How does a nanobody grip a surface made largely of loops? This site on a DUF4406 domain-containing protein mixes exposed backbone, which offers hydrogen bonds, with aromatic rings and charges of both signs. A binder has to cover the greasy parts while replacing the water it strips from the polar ones.

Target sequence: MKKRVYIAGPMTGLPQFNYPAFNAAAQRLRALGFEVENPAENPDPKCGTWLGYMRLAIRQLVTCDVVALLPGWRGSRGARIERWLAGMLGFTVVLESAIQHGPEVFNG

Starting nanobody: QLQLVESGGGLVQAGGSMRLSCAASGSIFDFLMGWHRQAPGKQRELVAAIMDEETYYDDSVKGRFTISRDNTKNTVYLQMNSLKVEDTAVYYCARMYRHEIEFSYWGQGTQVTVSS

A model of the two together, with the target as the first chain:
Amino acid sequence: MKKRVYIAGPMTGLPQFNYPAFNAAAQRLRALGFEVENPAENPDPKCGTWLGYMRLAIRQLVTCDVVALLPGWRGSRGARIERWLAGMLGFTVVLESAIQHGPEVFNG
Amino acid sequence: QLQLVESGGGLVQAGGSMRLSCAASGSIFDFLMGWHRQAPGKQRELVAAIMDEETYYDDSVKGRFTISRDNTKNTVYLQMNSLKVEDTAVYYCARMYRHEIEFSYWGQGTQVTVSS
């Protein structure tokens, strides 16, 4: 069984918009065998607005099975929305750091 | 086309305070807005940013600078306290993209000079 993981976490309030943390998590989870949707790899929306970024993120999120939360997610309205939506849609929601094994043994 | 005009720069003694303003010709609501600075011979660096409810500050200014905005006036502010000589730079206001920052909308800049 192959799991698709969406990475959620704070961006604006951190250096480089926290892209290094998102990209490191994506690399680690892919190395474990997960398919990963990483919003830090998304292009900029043409409109440039917060809602434009959120719409792209949500389209990506709804294709996944798991939300992996980065440190500081509670301080980000975008990450809180993604966490809430994932809960309503029946996703597995876990801290990214708690994912230690690949999708074959992952208990979601 | 969006125009951004910075004001409030000038000469100030170390330890002093200064407030920069950035007036936008159009709406800045719901956008990523930021202040960058460029000292002579250095690359332009992000100093502070604001989007939605979140603010970012570079470590070199954290605790001394405050970014804010007034959406009704389409204006972004940078309150700079406890200024240091190292803060001397041209300060630019920007309406930014997160990935392709070089394609952001930029103001013309305002000089801030901190004397010892």

All structures and binding outcomes here are computed, and none has been checked by experiment. Residues are numbered sequentially along each chain, not by an antibody scheme. Each trial edits the reference, the best binder so far, and is compared with it.

## Trial 1: Positions 32 and 54

Q: Is predicted binding tighter, looser or the same with L32->F/E54->S?

A: Far looser. In the reference, binder L32 rests against target F17, while binder E54 hydrogen-bonds to target S76 and the G13 backbone. The variant has no reliable modelled placement, and this trial cannot separate the two edits.

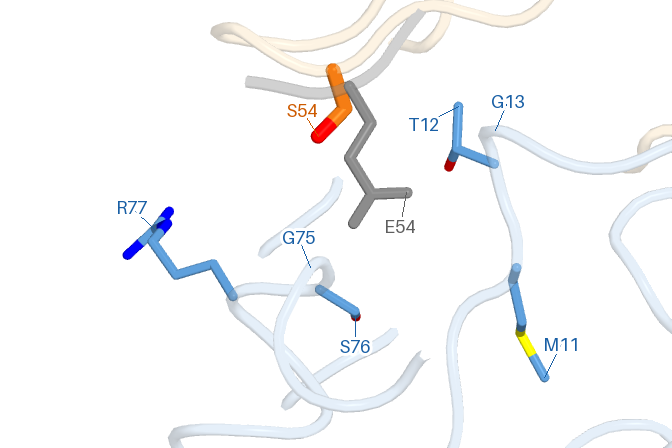
E54->S overlaid on the reference pose near target T12, G13 and S76, with the old side chain gray, the new one orange and target residues blue. Only one of the repeated predictions is pictured each time, with dashes for its possible hydrogen bonds; the text goes by what most predictions agree on, which may be fewer bonds.

## Trial 2: Position 31

Q: Is F31->R expected to make the binder engage more strongly?

A: No, much less strongly. This CDR1 ring lies against target G48 and T49, and with arginine no dependable complex emerges. A flexible, charged chain probably covers that loop poorly.

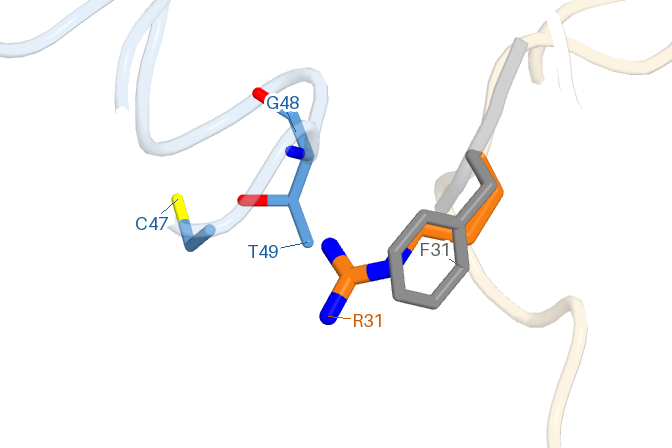
F31->R overlaid on the reference pose beside target C47, G48 and T49.

## Trial 3: Position 99

Q: Good or bad for predicted binding: H99->K?

A: Good. Like histidine, this CDR3 lysine touches target Y19 and bonds through its backbone to target D44. It adds hydrogen bonds to the target backbone at A40 and N42, plausibly because its long chain brings an amine within reach of carbonyl oxygens. K99 joins the reference.

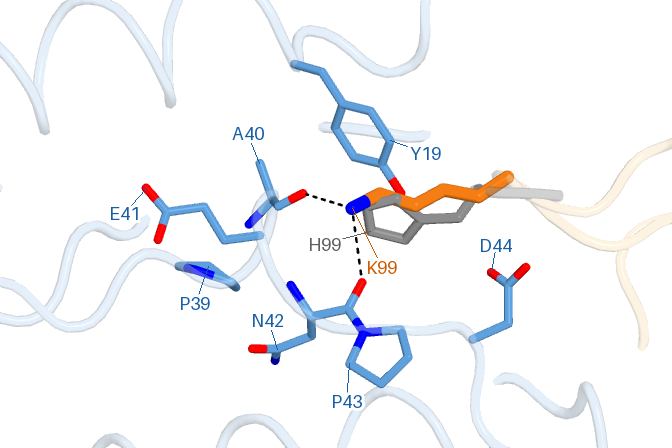
H99->K among target Y19, A40, N42 and D44.

## Trial 4: Position 97

Q: What is the computed verdict on Y97->D: tighter, looser or the same?

A: Far looser. The CDR3 tyrosine leans on target D44 and G48 and hydrogen-bonds to the K46 backbone. The variant cannot be placed with confidence, but aspartate would remove the ring and bring negative charge near target D44.

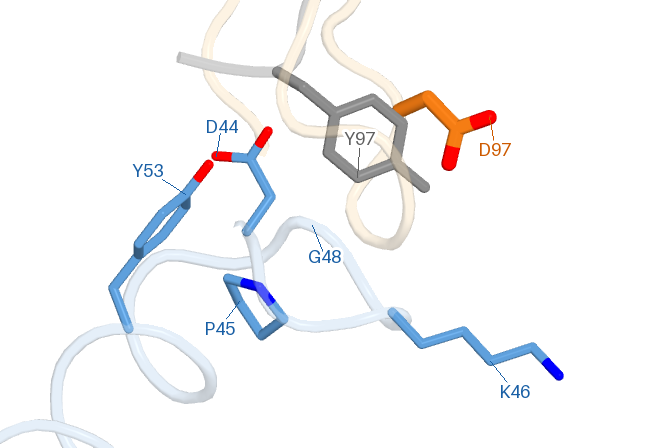
Y97->D overlaid on the reference pose near target D44, K46 and G48.

## Trial 5: Position 100

Q: Does E100->N strengthen the modelled grip?

A: Yes. Binder E100 bonds to target D44 through its backbone, putting two acids close together. Asparagine keeps that bond, adds one from its side chain and removes the like charge. Either change could help, and N100 is carried forward.

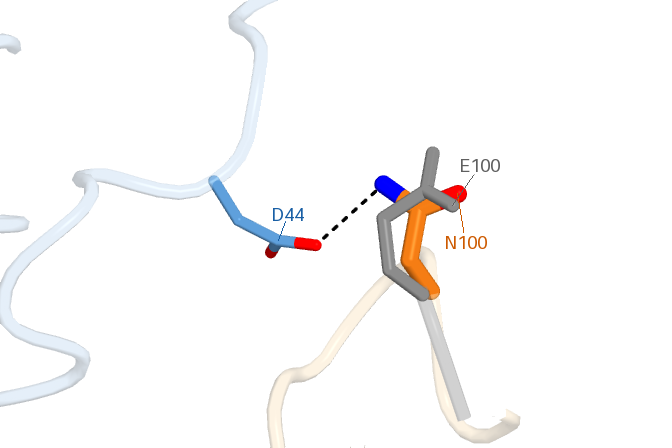
E100->N beside target D44.

## Trial 6: Position 32

Q: Is L32->F alone good or bad for predicted binding?

A: Very bad. Leucine touches target F17, whereas phenylalanine also reaches T12, W50 and Y53. Among other shifts, however, binder M51 loses target Y53 and binder D52 no longer rests on target W50. The larger ring seems to crowd CDR2 away from its partners.

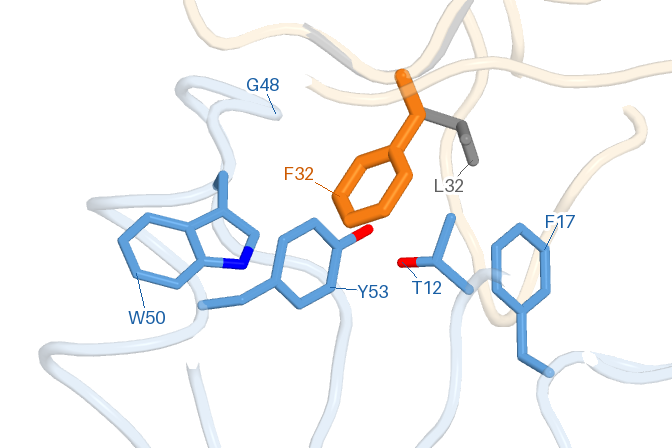
L32->F among target T12, F17, W50 and Y53.

## Trial 7: Position 56

Q: Tighter, looser or the same: what is predicted for Y56->E?

A: Much looser. This CDR2 tyrosine covers target G13, L14 and P15, and the glutamate variant finds no convincing arrangement on the target. Burying a carboxylate against that largely nonpolar stretch is probably costly.

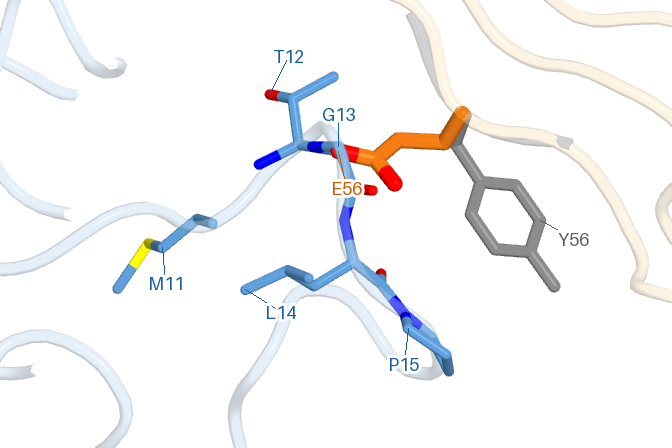
Y56->E overlaid on the reference pose beside target G13, L14 and P15.

## Trial 8: Position 31

Q: With K99 and N100 in the binder, is F31->R predicted to strengthen engagement?

A: No, it weakens it. Arginine keeps the contact with target T49 but gives up G48, and binder E54 and K99 each lose a hydrogen bond to the target backbone. This supports the idea that a flat ring fits better against glycine.

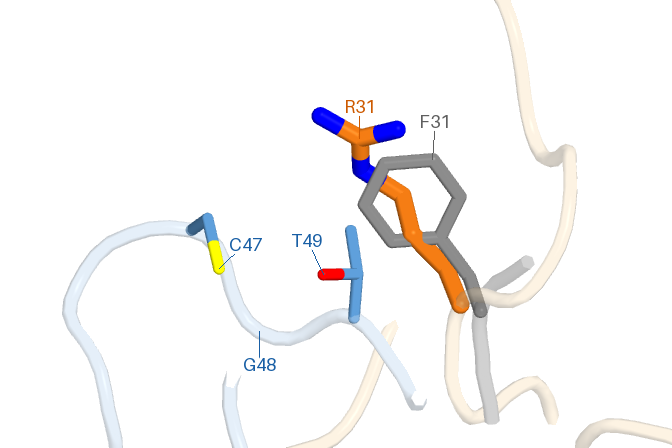
F31->R beside target C47, G48 and T49.

## Trial 9: Position 98

Q: Good or bad for computed binding: R98->Y?

A: Neither, so R98 stays. Both side chains touch target F17 and Y53, but tyrosine trades target M11 and D44 for T12 and Y19. Elsewhere, binder L46 and A49 reach target F17 while CDR2 loses some packing. Gains and losses appear to cancel.

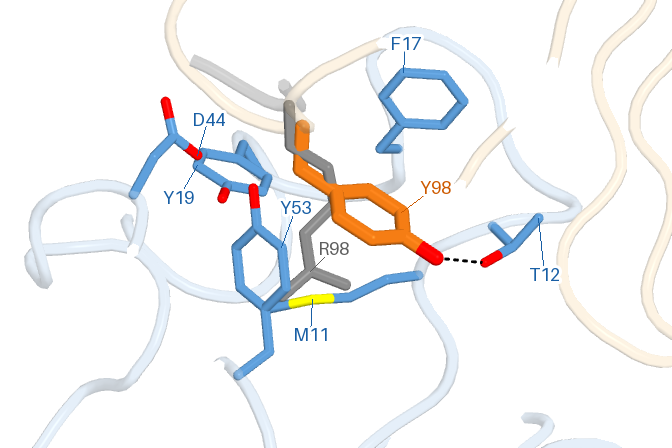
R98->Y among target M11, T12, F17, Y19 and Y53.

## Trial 10: Positions 31 and 33

Q: Does F31->Y/M33->F give tighter, looser or unchanged binding in the model?

A: Tighter, and both edits enter the reference. Tyrosine covers target G48 and T49 as phenylalanine does, and neither residue at binder position 33 touches the target consistently. Binder M96 now meets target F17, perhaps through repacking within the nanobody, but neither edit can be credited alone.

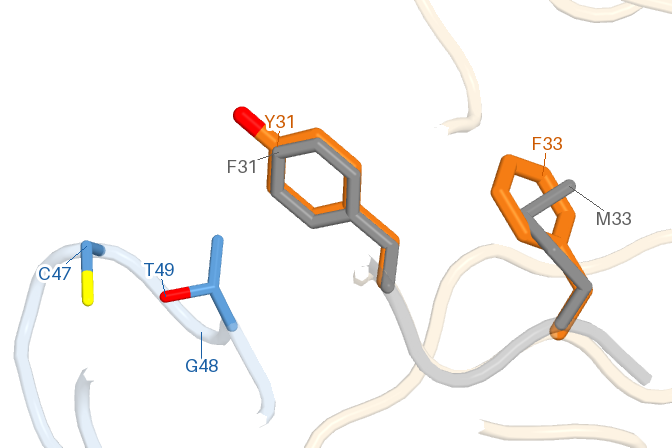
F31->Y/M33->F with target C47, G48 and T49.

## Trial 11: Position 56

Q: Is the binder expected to hold on more strongly with Y56->W?

A: No, less strongly. Tryptophan covers the same target residues, G13, L14 and P15, while binder M96 parts from target F17. Extra bulk may shift the fit, though the local contacts show no cause.

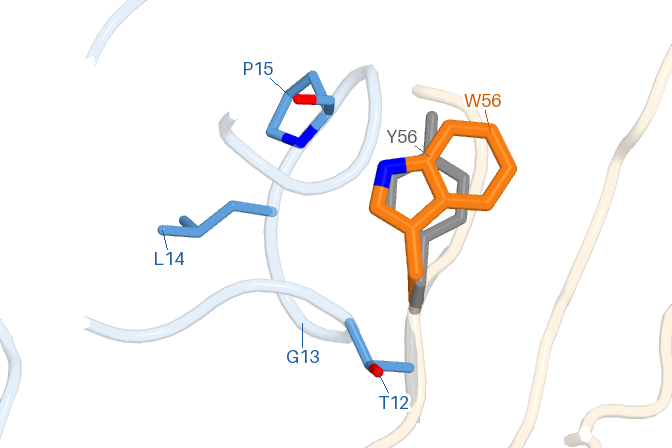
Y56->W against target G13, L14 and P15.

## Trial 12: Positions 31 and 56

Q: Is Y31->F/Y56->R good or bad for modelled binding?

A: Very bad. Binder position 31 loses target G48, position 56 loses target L14, and the salt bridge from binder E53 to target R80 disappears. Thinner coverage of both loops may be responsible, with each edit's share unknown.

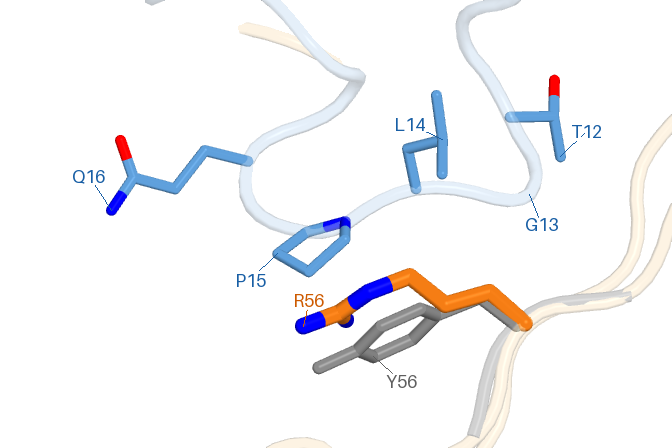
Y56->R near target G13, L14 and P15.

## Trial 13: Position 56

Q: What is the predicted verdict on Y56->F: tighter, looser or the same?

A: About the same, so Y56 stays. Phenylalanine still spans target G13, L14 and P15, although binder E53 loses its salt bridge to target R80. The ring apparently matters more than the hydroxyl.

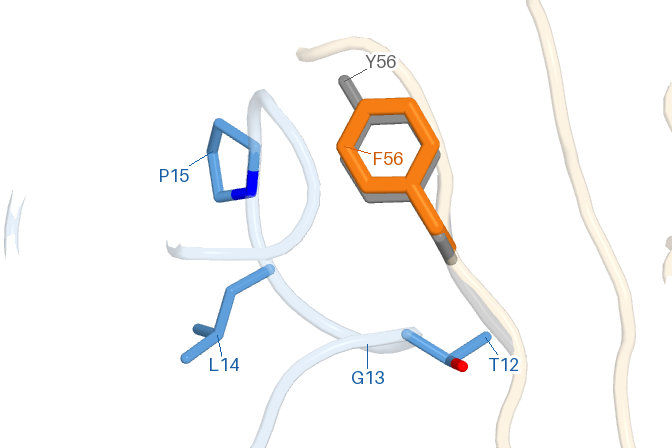
Y56->F against target G13, L14 and P15.

## Trial 14: Positions 53 and 56

Q: Does E53->M/Y56->S strengthen predicted engagement?

A: No, it weakens it. Binder E53 forms salt bridges with target R77 and R80, whereas methionine makes no lasting contact. Serine gains a hydrogen bond to the target's T12 backbone but no longer reaches P15. Lost charge pairing, lost ring surface or both could explain the result.

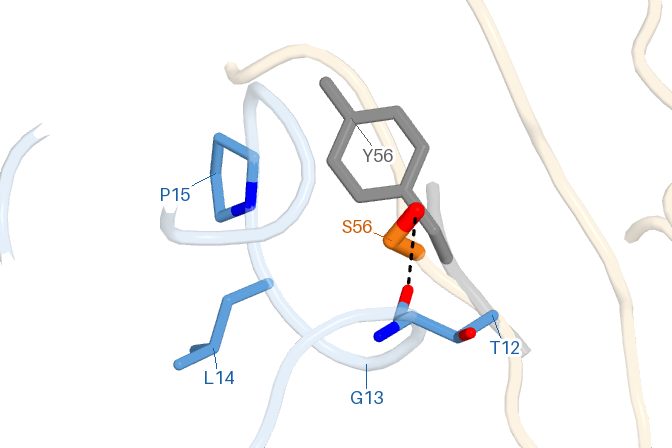
Y56->S near target T12, G13, L14 and P15.

## Trial 15: Position 31

Q: Good or bad for expected binding: Y31->W?

A: Very bad. Tryptophan keeps target G48 and T49 and adds C47, while binder M51 loses target T49. The double ring may be too large, but these small changes hardly explain so big a drop.

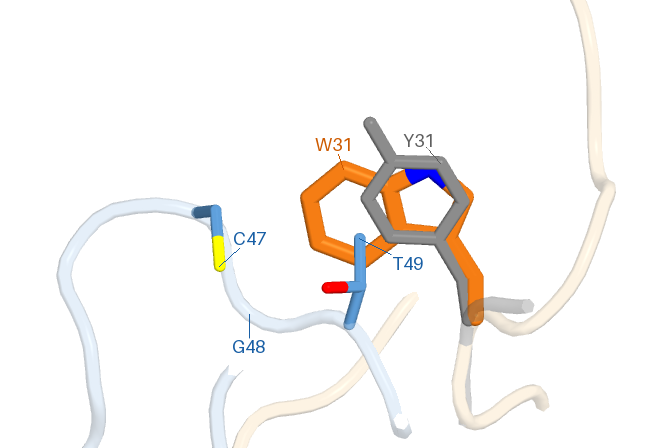
Y31->W beside target C47, G48 and T49.

## Trial 16: Position 100

Q: Is computed binding tighter, looser or the same with N100->R?

A: About the same, so N100 stays. Arginine keeps the backbone bond to target D44 but lacks asparagine's side-chain bond. This suggests that the gain in trial 5 comes mainly from removing the negative charge.

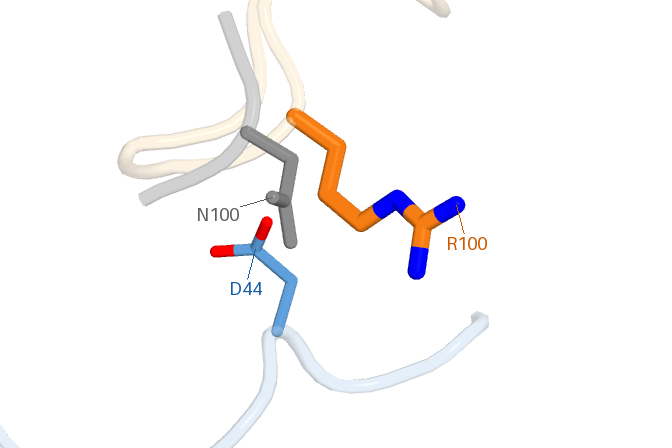
N100->R beside target D44.

## Trial 17: Position 54

Q: Is E54->R predicted to let the binder engage more strongly?

A: No, far less strongly. The glutamate sits against target T12 and hydrogen-bonds to the G13 backbone, and the variant has no trustworthy bound structure. Arginine probably cannot replace that bond and may be repelled by target R77.

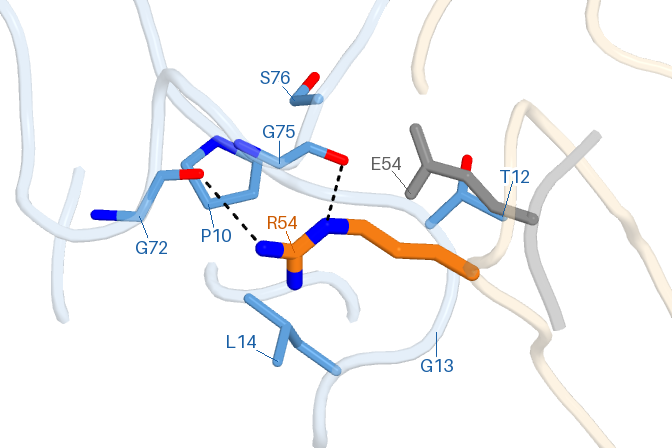
E54->R overlaid on the reference pose near target T12, G13 and S76.

## What this target wants

The best design of the series carries F31->Y/M33->F/H99->K/E100->N. It has a confidently modelled interface and is predicted to bind far better than the start.

Final nanobody: QLQLVESGGGLVQAGGSMRLSCAASGSIFDYLFGWHRQAPGKQRELVAAIMDEETYYDDSVKGRFTISRDNTKNTVYLQMNSLKVEDTAVYYCARMYRKNIEFSYWGQGTQVTVSS

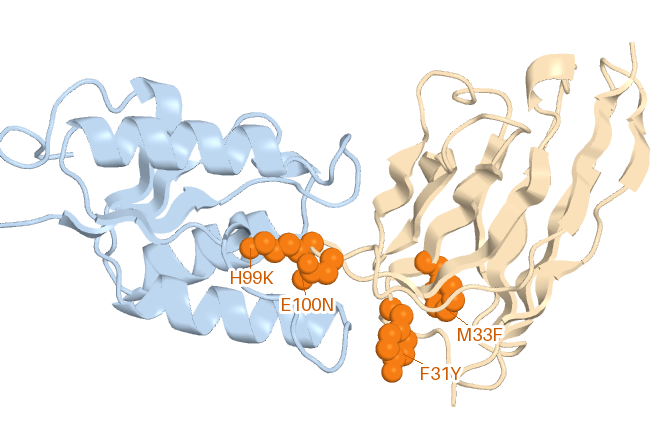
The final complex, with the target pale blue, the binder pale orange and side chains that differ from the start as orange spheres.

In CDR3, the predictions favor partners for the target's backbone and its acidic D44. That means tyrosine at binder position 97, lysine at 99 (bonded to the target's E41 backbone in the final model), and asparagine or arginine at 100. Position 98 accepts arginine or tyrosine against the target's aromatic rings.

In CDR1 and CDR2, they favor single rings over the glycine-containing loops: tyrosine at binder position 31, together with F33, and tyrosine or phenylalanine at 56. Leucine suits position 32, and E54 is worth keeping. Binder D30 and M51 hold target W50, and binder D52 and E53 pair with target arginines, though none of these is tested alone.

The predictions argue against acids at binder positions 56, 97 and 100, arginine at 31 and 54, tryptophan at 31 and 56, and phenylalanine at 32. At this site, matching size and charge appears to count for more than touching additional residues.